# Designing a minibinder for PilF

The target is the Tfp pilus assembly protein PilF from Alphaproteobacteria.

Target sequence: MRCRNSLGPIALAAVLAGGHVAAPAHADQTDPRLDSLFAELDDAESYAEGQRIAEKIWSIWYEHEDPQVREIMARGQRAMESRQLAAALAAFDQAVRLDPDYAEAWNKRATIHFMLGNYEKSLADIERVLALAPRHFGALSGRGLCHMKLGNPRKALDAMEKSLAIHPQQPGTRARAEQLRDRLGERDI

Starting binder: MAFSIFDLFQLFQKLAAGGASLEEIFEEILEYIDKQGDDTPEERKFVKKIFKKSDDPDELEKFFKKLDKFDIIAEFNGDSSDDFEKVLKK

Predicted structure:
């Protein structure tokens, strides 16, 4: 067995045969396409421009090289659209088990948990999303929602402001942040 | 919006399945909004517009289904949100 500082042709072939070390099966926070898109998103001056850029970012987040994971994610998405929340949860649970480093699978499961009223479970999954993809503005908005439901308005506002700092063109998140600011300002009087 | 459109849709479905009249559903939705602590005249005006669009529970359910992509949950999930006023015009 050769040590790591002596990478011969056999050791290099074993690395190539044993798995993919250089590239993940999906886009992650280091994907080179993302930095320019996030810069564009920060500079977006209209809702339409912001949505177009955000859709490109989310398209990259949703990519996965494994056809089995892609099919499971599509199944979960169809179940959500049909309001079959138990089936959607089962699909996204399978997706996170197949690839625990696939942040978007965690975010979909977090969304389903929120829709079921399981706010603490939704937060746990959101923490996984943000560990894998710190700029995930959807998960930051979701963190804000969960904290609102759990009665933590200051934590809710903090999460929503972080989401808006990344993606300012989110009318639902912006409206909730404004209401929380007013509520917290009234308490100081 | 001080509340999720999805929360209103779930409340509507629960009450309708329980046999509540449209008037009872309307009163319960307004009570829900008031309990959120963030209620404003615009949210109450929005709810009144919804119930003025139809007194038919099936039409109200269809209307709420159109709105389920409209709010902060859509932003959480990565769905495209329609502008609130555009949805009301449909």
């Amino acid at each position: 067995m050769r040590c790591r500082n002596s990478l011969g042709p056999i050791a290099l072939a074993a690395v190539l045969a044993g798995g993919h070390v250089a590239a993940p099966a999906h886009a992650d926070q280091t994907d080179p396409r993302l930095d320019s898109l996030f810069a564009e998103l920060d500079d977006a001056e209209s809702y339409a421009e912001g949505q177009r850029i955000a859709e490109k970012i989310w398209s990259i987040w949703y990519e996965h090289e494994d056809p089995q994971v892609r099919e499971i994610m599509a199944r979960g998405q169809r179940a959500m659209e049909s309001r079959q929340l138990a089936a959607a949860l089962a699909a996204f649970d399978q997706a996170v088990r197949l690839d625990p480093d696939y942040a978007e699978a965690w975010n979909k499961r977090a969304t389903i948990h929120f829709m079921l009223g399981n706010y603490e479970k939704s937060l746990a999954d959101i923490e996984r999303v943000l560990a894998l993809a710190p700029r995930h503005f959807g998960a930051l908005s979701g963190r804000g929602l969960c904290h609102m439901k759990l009665g933590n308005p200051r934590k809710a506002l903090d999460a929503m402001e972080k989401s808006l700092a990344i993606h300012p063109q989110q009318p639902g998140t912006r409206a909730r942040a404004e209401q929380l600011r007013d509520r917290l300002g009234e308490r100081d009087i | 919006m001080a509340f999720s459109i999805f929360d209103l849709f779930q409340l509507f479905q629960k009450l309708a399945a329980g046999g509540a009249s449209l008037e009872e559903i309307f009163e319960e939705i307004l009570e829900y909004i008031d309990k959120q602590g963030d209620d404003t005249p615009e949210e109450r005006k929005f709810v009144k517009k919804i119930f003025k669009k139809s007194d038919d529970p099936d039409e109200l359910e269809k209307f709420f289904k159109k709105l389920d992509k409209f709010d902060i949950i859509a932003e959480f999930n990565g769905d495209s949100s329609d502008d609130f006023e555009k949805v009301l015009k449909k």

All structures and outcomes are computed rather than measured, with each effect drawn from comparing predicted interfaces.

## A binder loop

Problem 1. Binder loop residue Asp39 makes no lasting target contact. Is Asp39→Asn a good idea for binding?

Solution. Yes, predicted affinity rises sharply, and this candidate becomes the parent sequence. Asn39 makes no lasting contact either, but the binder repositions: Met1 and Ala2 reach target Tyr47, Ser4 meets target Pro171, and Ile72 leaves target Met160, Gly172 and Thr173. The contacts do not explain why it moves.

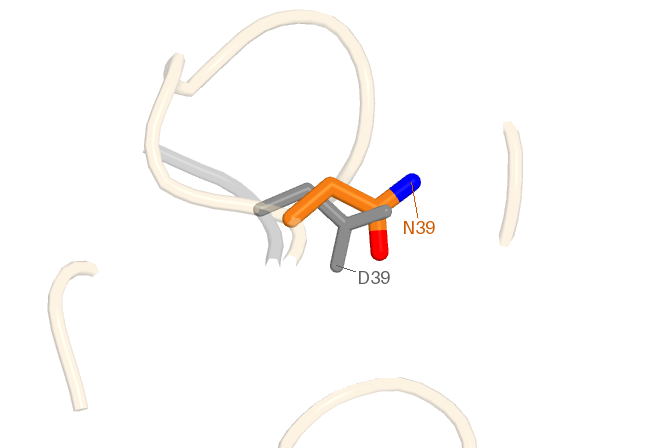
Asp39→Asn, with the old binder overlaid on the new pose, the old side chain gray and the new orange; target residues, elsewhere blue, are too distant to draw. Each close-up shows one of several predicted models, with close polar atoms joined by dashes; the text goes by what most predictions agree on, which may be fewer bonds.

## Helix 4 and the N-terminal segment

Problem 2. In helix 4, binder Glu75 rests against target Gln170 and Gly172 and hydrogen-bonds to Gly172 and Thr173. How does Glu75→Gly affect binding?

Solution. Very negatively, as modelled, and the parent sequence stays. No reliable bound arrangement emerges, perhaps because glycine offers neither side-chain hydrogen bonds nor substitute packing.

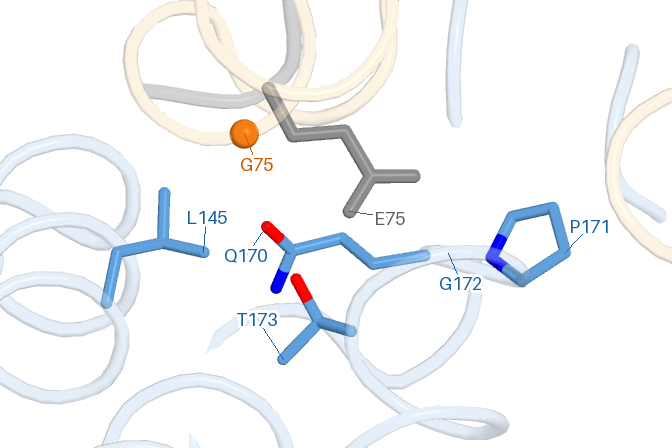
Glu75→Gly near target Gln170, Gly172 and Thr173.

Problem 3. Binder Gln10, in helix 1, grazes target Gln179. Estimate whether Gln10→Leu improves, impairs or maintains binding.

Solution. It is predicted to impair binding severely and is discarded. The binder's placement becomes uncertain, which so faint a contact does not explain.

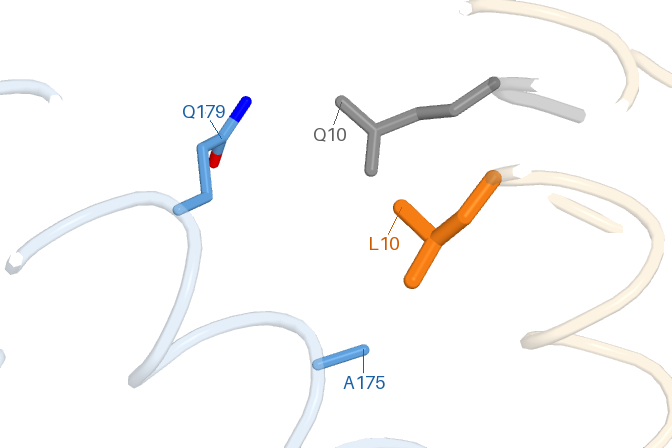
Gln10→Leu overlaid on the earlier pose, near target Ala175 and Gln179.

Problem 4. In the binder's N-terminal loop, Ala2 contacts target Tyr47 and Phe3 brushes target Pro171. In helix 4, Phe76 nestles among target Asn107, Ala110, Thr111, Phe114, Ile126, Gly142 and Leu145. Good or bad for binding: Ala2→Ile/Phe3→Gln/Phe76→Thr?

Solution. Very bad, by prediction, so the candidate is dropped. No dependable complex is found. Threonine may be too small and polar for that largely hydrophobic pocket, though the other mutations could contribute.

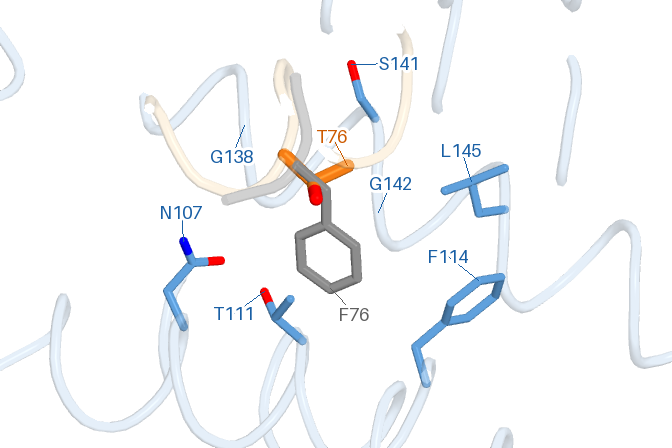
Phe76→Thr near target Thr111, Phe114 and Leu145.

Problem 5. Binder Asn77 hydrogen-bonds to target Lys108 and touches Thr111, while binder Phe3, Glu75 and Phe76 sit as described. What happens to binding with Phe3→Tyr/Glu75→Met/Phe76→Gln/Asn77→Asp?

Solution. Predicted binding deteriorates greatly, and the parent sequence stands. The binder cannot be placed reliably. Burying polar glutamine in the pocket is one plausible cost, but it is not tested alone.

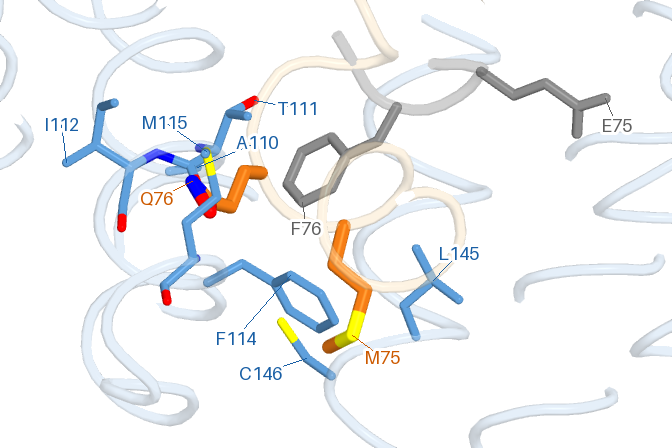
Phe76→Gln/Glu75→Met overlaid on the earlier pose, near target Thr111, Phe114 and Leu145.

Problem 6. Binder loop residue Ser4 lies against target Pro171, Glu75 bonds to target Gly172 and Thr173, and Phe76 fills the pocket. Would Ser4→Val/Glu75→Leu/Phe76→Tyr strengthen the grip?

Solution. No, the modelled grip is far weaker, and the candidate is set aside. Its position on the target is unresolved. Tyrosine's hydroxyl may suit the pocket poorly, although any of these mutations could be responsible.

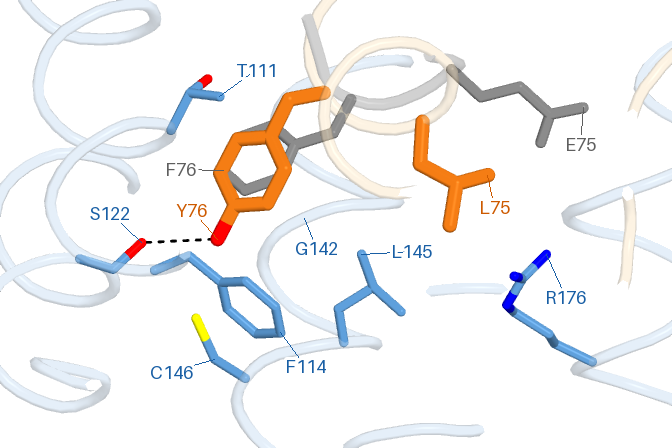
Phe76→Tyr/Glu75→Leu near target Phe114, Ser122 and Leu145.

## Around target Phe114 and Leu145

Problem 7. Binder Ile72, in helix 4, leans on target Leu145 and Arg176. Is Ile72→Glu a good idea or a bad one?

Solution. A good one: predicted affinity rises, giving a new parent sequence. Glu72 touches target Phe114 and Leu145 and forms a salt bridge with Lys149, while binder Lys86 loses its bridge to target Glu81. Glutamate probably suits this spot because its methylenes can pack while its carboxylate reaches a positive charge.

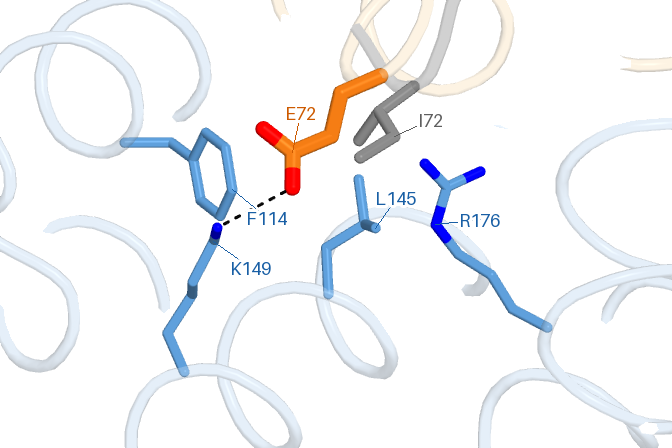
Ile72→Glu near target Phe114, Leu145, Lys149 and Arg176.

Problem 8. In binder helix 1, Phe6 contacts target Ala175, Arg176 and Gln179, and Asp7 skims target Ala175. In helix 4, Asp68 pairs with target Arg176, and Glu75 retains its hydrogen bonds. How is binding affected by Phe6→Tyr/Asp7→Leu/Asp68→Arg/Glu75→Gly?

Solution. The computed effect is strongly negative, and nothing is kept. The binder shifts, moving Tyr6 and Leu7 onto target Pro171 and breaking the contacts of binder Met1, Ala2 and Ser4. Gly75 makes only glancing contacts and Arg68 no persistent ones, although binder Asp71 now pairs with target Arg176. Charge reversal may hurt, and Glu75→Gly alone is very damaging in an earlier candidate.

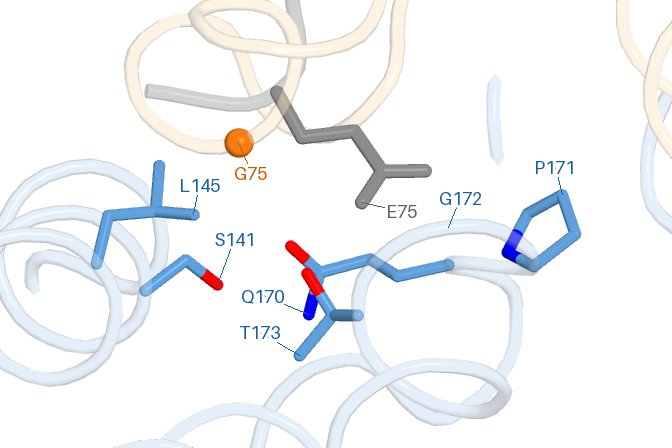
Glu75→Gly near target Ser141, Leu145, Gln170 and Thr173.

Problem 9. Binder Glu72 engages target Phe114, Leu145 and Lys149. Does Glu72→Pro improve, impair or maintain binding?

Solution. It is expected to impair binding heavily and is rejected. No convincing complex emerges. Proline cannot form the salt bridge and, lacking a backbone NH, may distort helix 4.

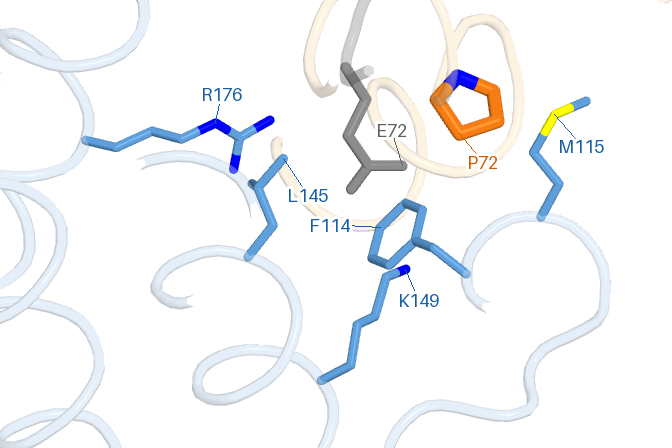
Glu72→Pro near target Phe114, Leu145 and Lys149.

Problem 10. Binder Glu75 bonds to target Gly172 and Thr173, Phe76 occupies the pocket, and Asn77 contacts target Met80, Lys108 and Thr111. Good or bad: Glu75→Ile/Phe76→Met/Asn77→Ser?

Solution. Good for predicted binding, so this becomes the parent sequence. Ile75 gives up the hydrogen bonds and lies against target Leu145 and Gly172. Met76 contacts target Phe114, Gly142 and Leu145. Backbone hydrogen bonds persist from Met76 to target Asn107 and from Ser77 to target Lys108. Binder Asp71 gains a salt bridge to target Arg176, while Ile73 leaves target Phe114. Nonpolar packing and the added bridge may outweigh the losses, but no single mutation can be credited.

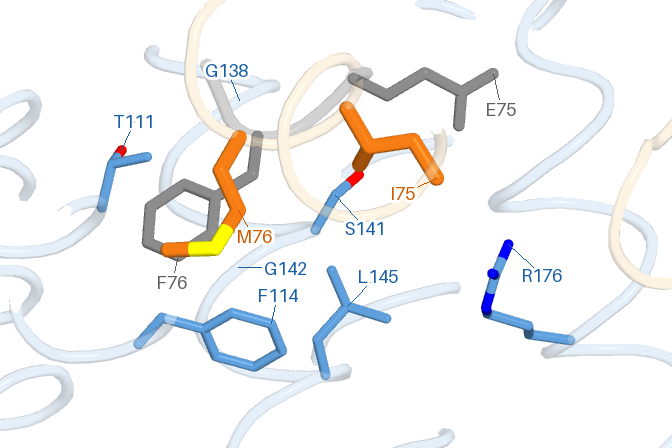
Phe76→Met/Glu75→Ile near target Phe114, Gly142 and Leu145.

## The binder's N-terminus and the region around target Arg176

Problem 11. Binder Met1 and Ser77 make backbone hydrogen bonds to target Tyr47 and Lys108, respectively, and Asp71, in helix 4, pairs with target Arg176. What happens when the binder carries Met1→Ile/Asp71→Asn/Ser77→Lys?

Solution. Modelled binding deteriorates, so the parent sequence remains. Ile1 keeps its bond, Asn71 loses the salt bridge, and Lys77 trades its bond for contact with target Met80. These losses seem to outweigh new links from binder Glu72 to target Arg176 and from Ile73 to target Phe114.

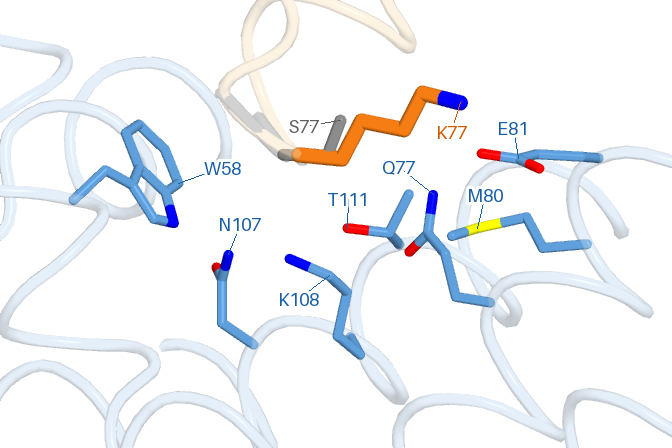
Ser77→Lys near target Met80, Lys108 and Thr111.

Problem 12. Binder Ala2 touches target Tyr47, while Asp68 and Glu72 pair with target Arg176 and Lys149, respectively. Would Ala2→Val/Asp68→Trp/Glu72→Trp tighten the grip?

Solution. No, the predicted grip weakens drastically, and the candidate is dropped. The binder finds no well-defined position, plausibly because bulky, neutral tryptophans remove salt bridges and crowd the interface.

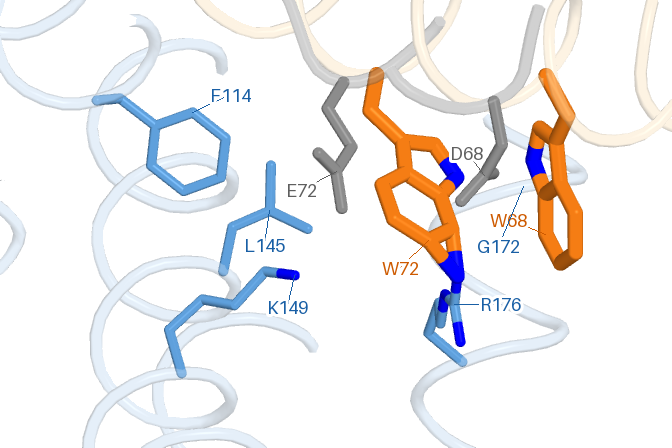
Glu72→Trp/Asp68→Trp near target Phe114, Lys149 and Arg176.

Problem 13. Binder Met1 and Ala2 contact target Tyr47, Asp71 pairs with target Arg176, and Met76 sits in the pocket. Is Met1→Gln/Ala2→Gly/Asp71→Gln/Met76→Phe a good idea?

Solution. No, computed binding drops, and the parent sequence stays. Gln1 bonds to target Arg174 instead, and Gly2 only grazes target Tyr47 and Pro171. Gln71 loses the bridge to target Arg176, which binder Glu72 picks up. Phe76 reaches target Ile126, but binder Ile75 loses target Leu145. Neutralizing position 71 is again a possible cost, though never isolated.

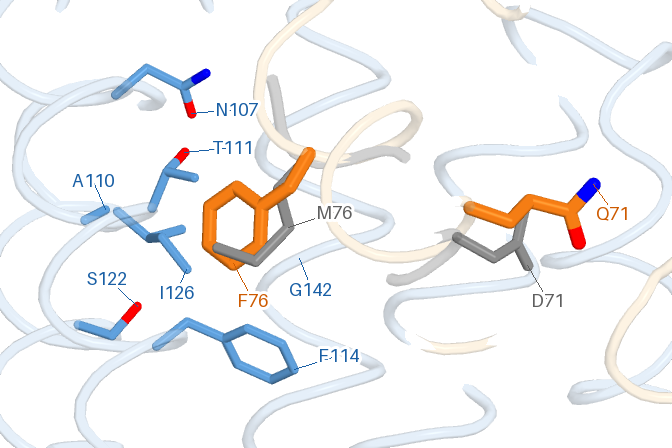
Met76→Phe/Asp71→Gln near target Ala110, Phe114 and Ile126.

Problem 14. Binder Phe3 lightly touches target Pro171. How does Phe3→Leu affect binding?

Solution. Hardly at all, by prediction, and it is not carried forward. Leu3 brushes the same proline, suggesting that the aromatic ring adds little.

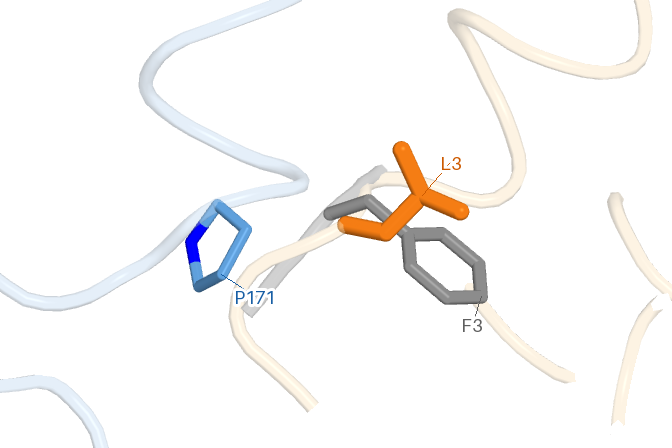
Phe3→Leu near target Pro171.

Problem 15. In binder helix 1, Asp7 skims target Ala175 and Ala17 has no regular target partner. In helix 4, Asp71 pairs with target Arg176 and Ile73 rests on target Met115. Estimate the effect of Asp7→Ala/Ala17→Lys/Asp71→Glu/Ile73→Ala.

Solution. Binding is predicted to improve, and the candidate is kept. The mutated positions keep the same contacts, while binder Met76 gains target Ala110. A longer acid at 71 or a smaller residue at 73 may let the helix settle, but the contacts single out no cause.

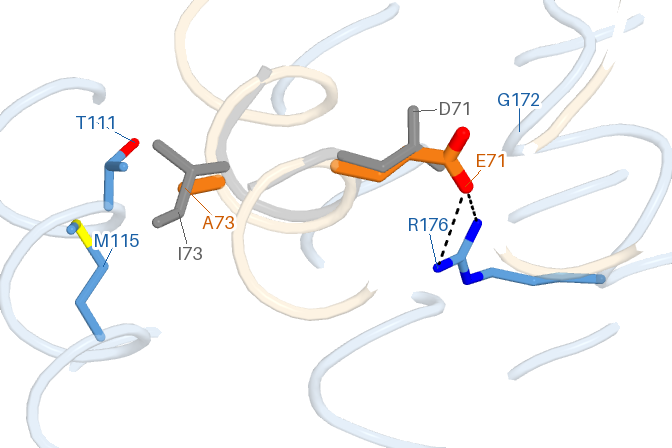
Asp71→Glu/Ile73→Ala near target Met115 and Arg176.

## The whole interface

That candidate is the best overall, predicted to bind far better than the start. It carries Asp7→Ala/Ala17→Lys/Asp39→Asn/Asp71→Glu/Ile72→Glu/Ile73→Ala/Glu75→Ile/Phe76→Met/Asn77→Ser.

Final binder: MAFSIFALFQLFQKLAKGGASLEEIFEEILEYIDKQGDNTPEERKFVKKIFKKSDDPDELEKFFKKLDKFEEAAIMSGDSSDDFEKVLKK

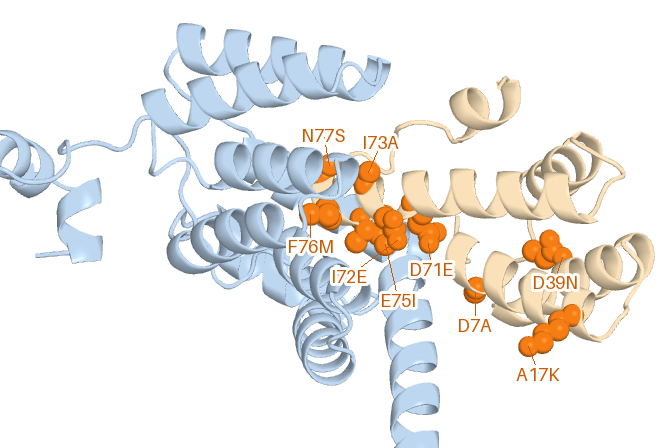
The final complex, with the target pale blue, the binder pale orange and side chains that differ from the start as orange spheres.

The predictions favor an interface carried by binder helix 4. Acidic side chains at 68 and 71 pair with target Arg176, and glutamate at 72 with target Lys149. Nonpolar Ile75 and Met76 cover the hydrophobic surface around target Leu145 and Phe114, flanked by small residues at 73 and 77, with backbone hydrogen bonds to target Asn107 and Lys108. The binder's N-terminal loop and Phe6 add support, and Asn39 is favored for unclear reasons.

The predictions disfavor glycine at 75, proline at 72 and leucine at 10. Combined mutations also argue, less firmly, against polar side chains at 76 and against removing the acids at 68, 71 and 72.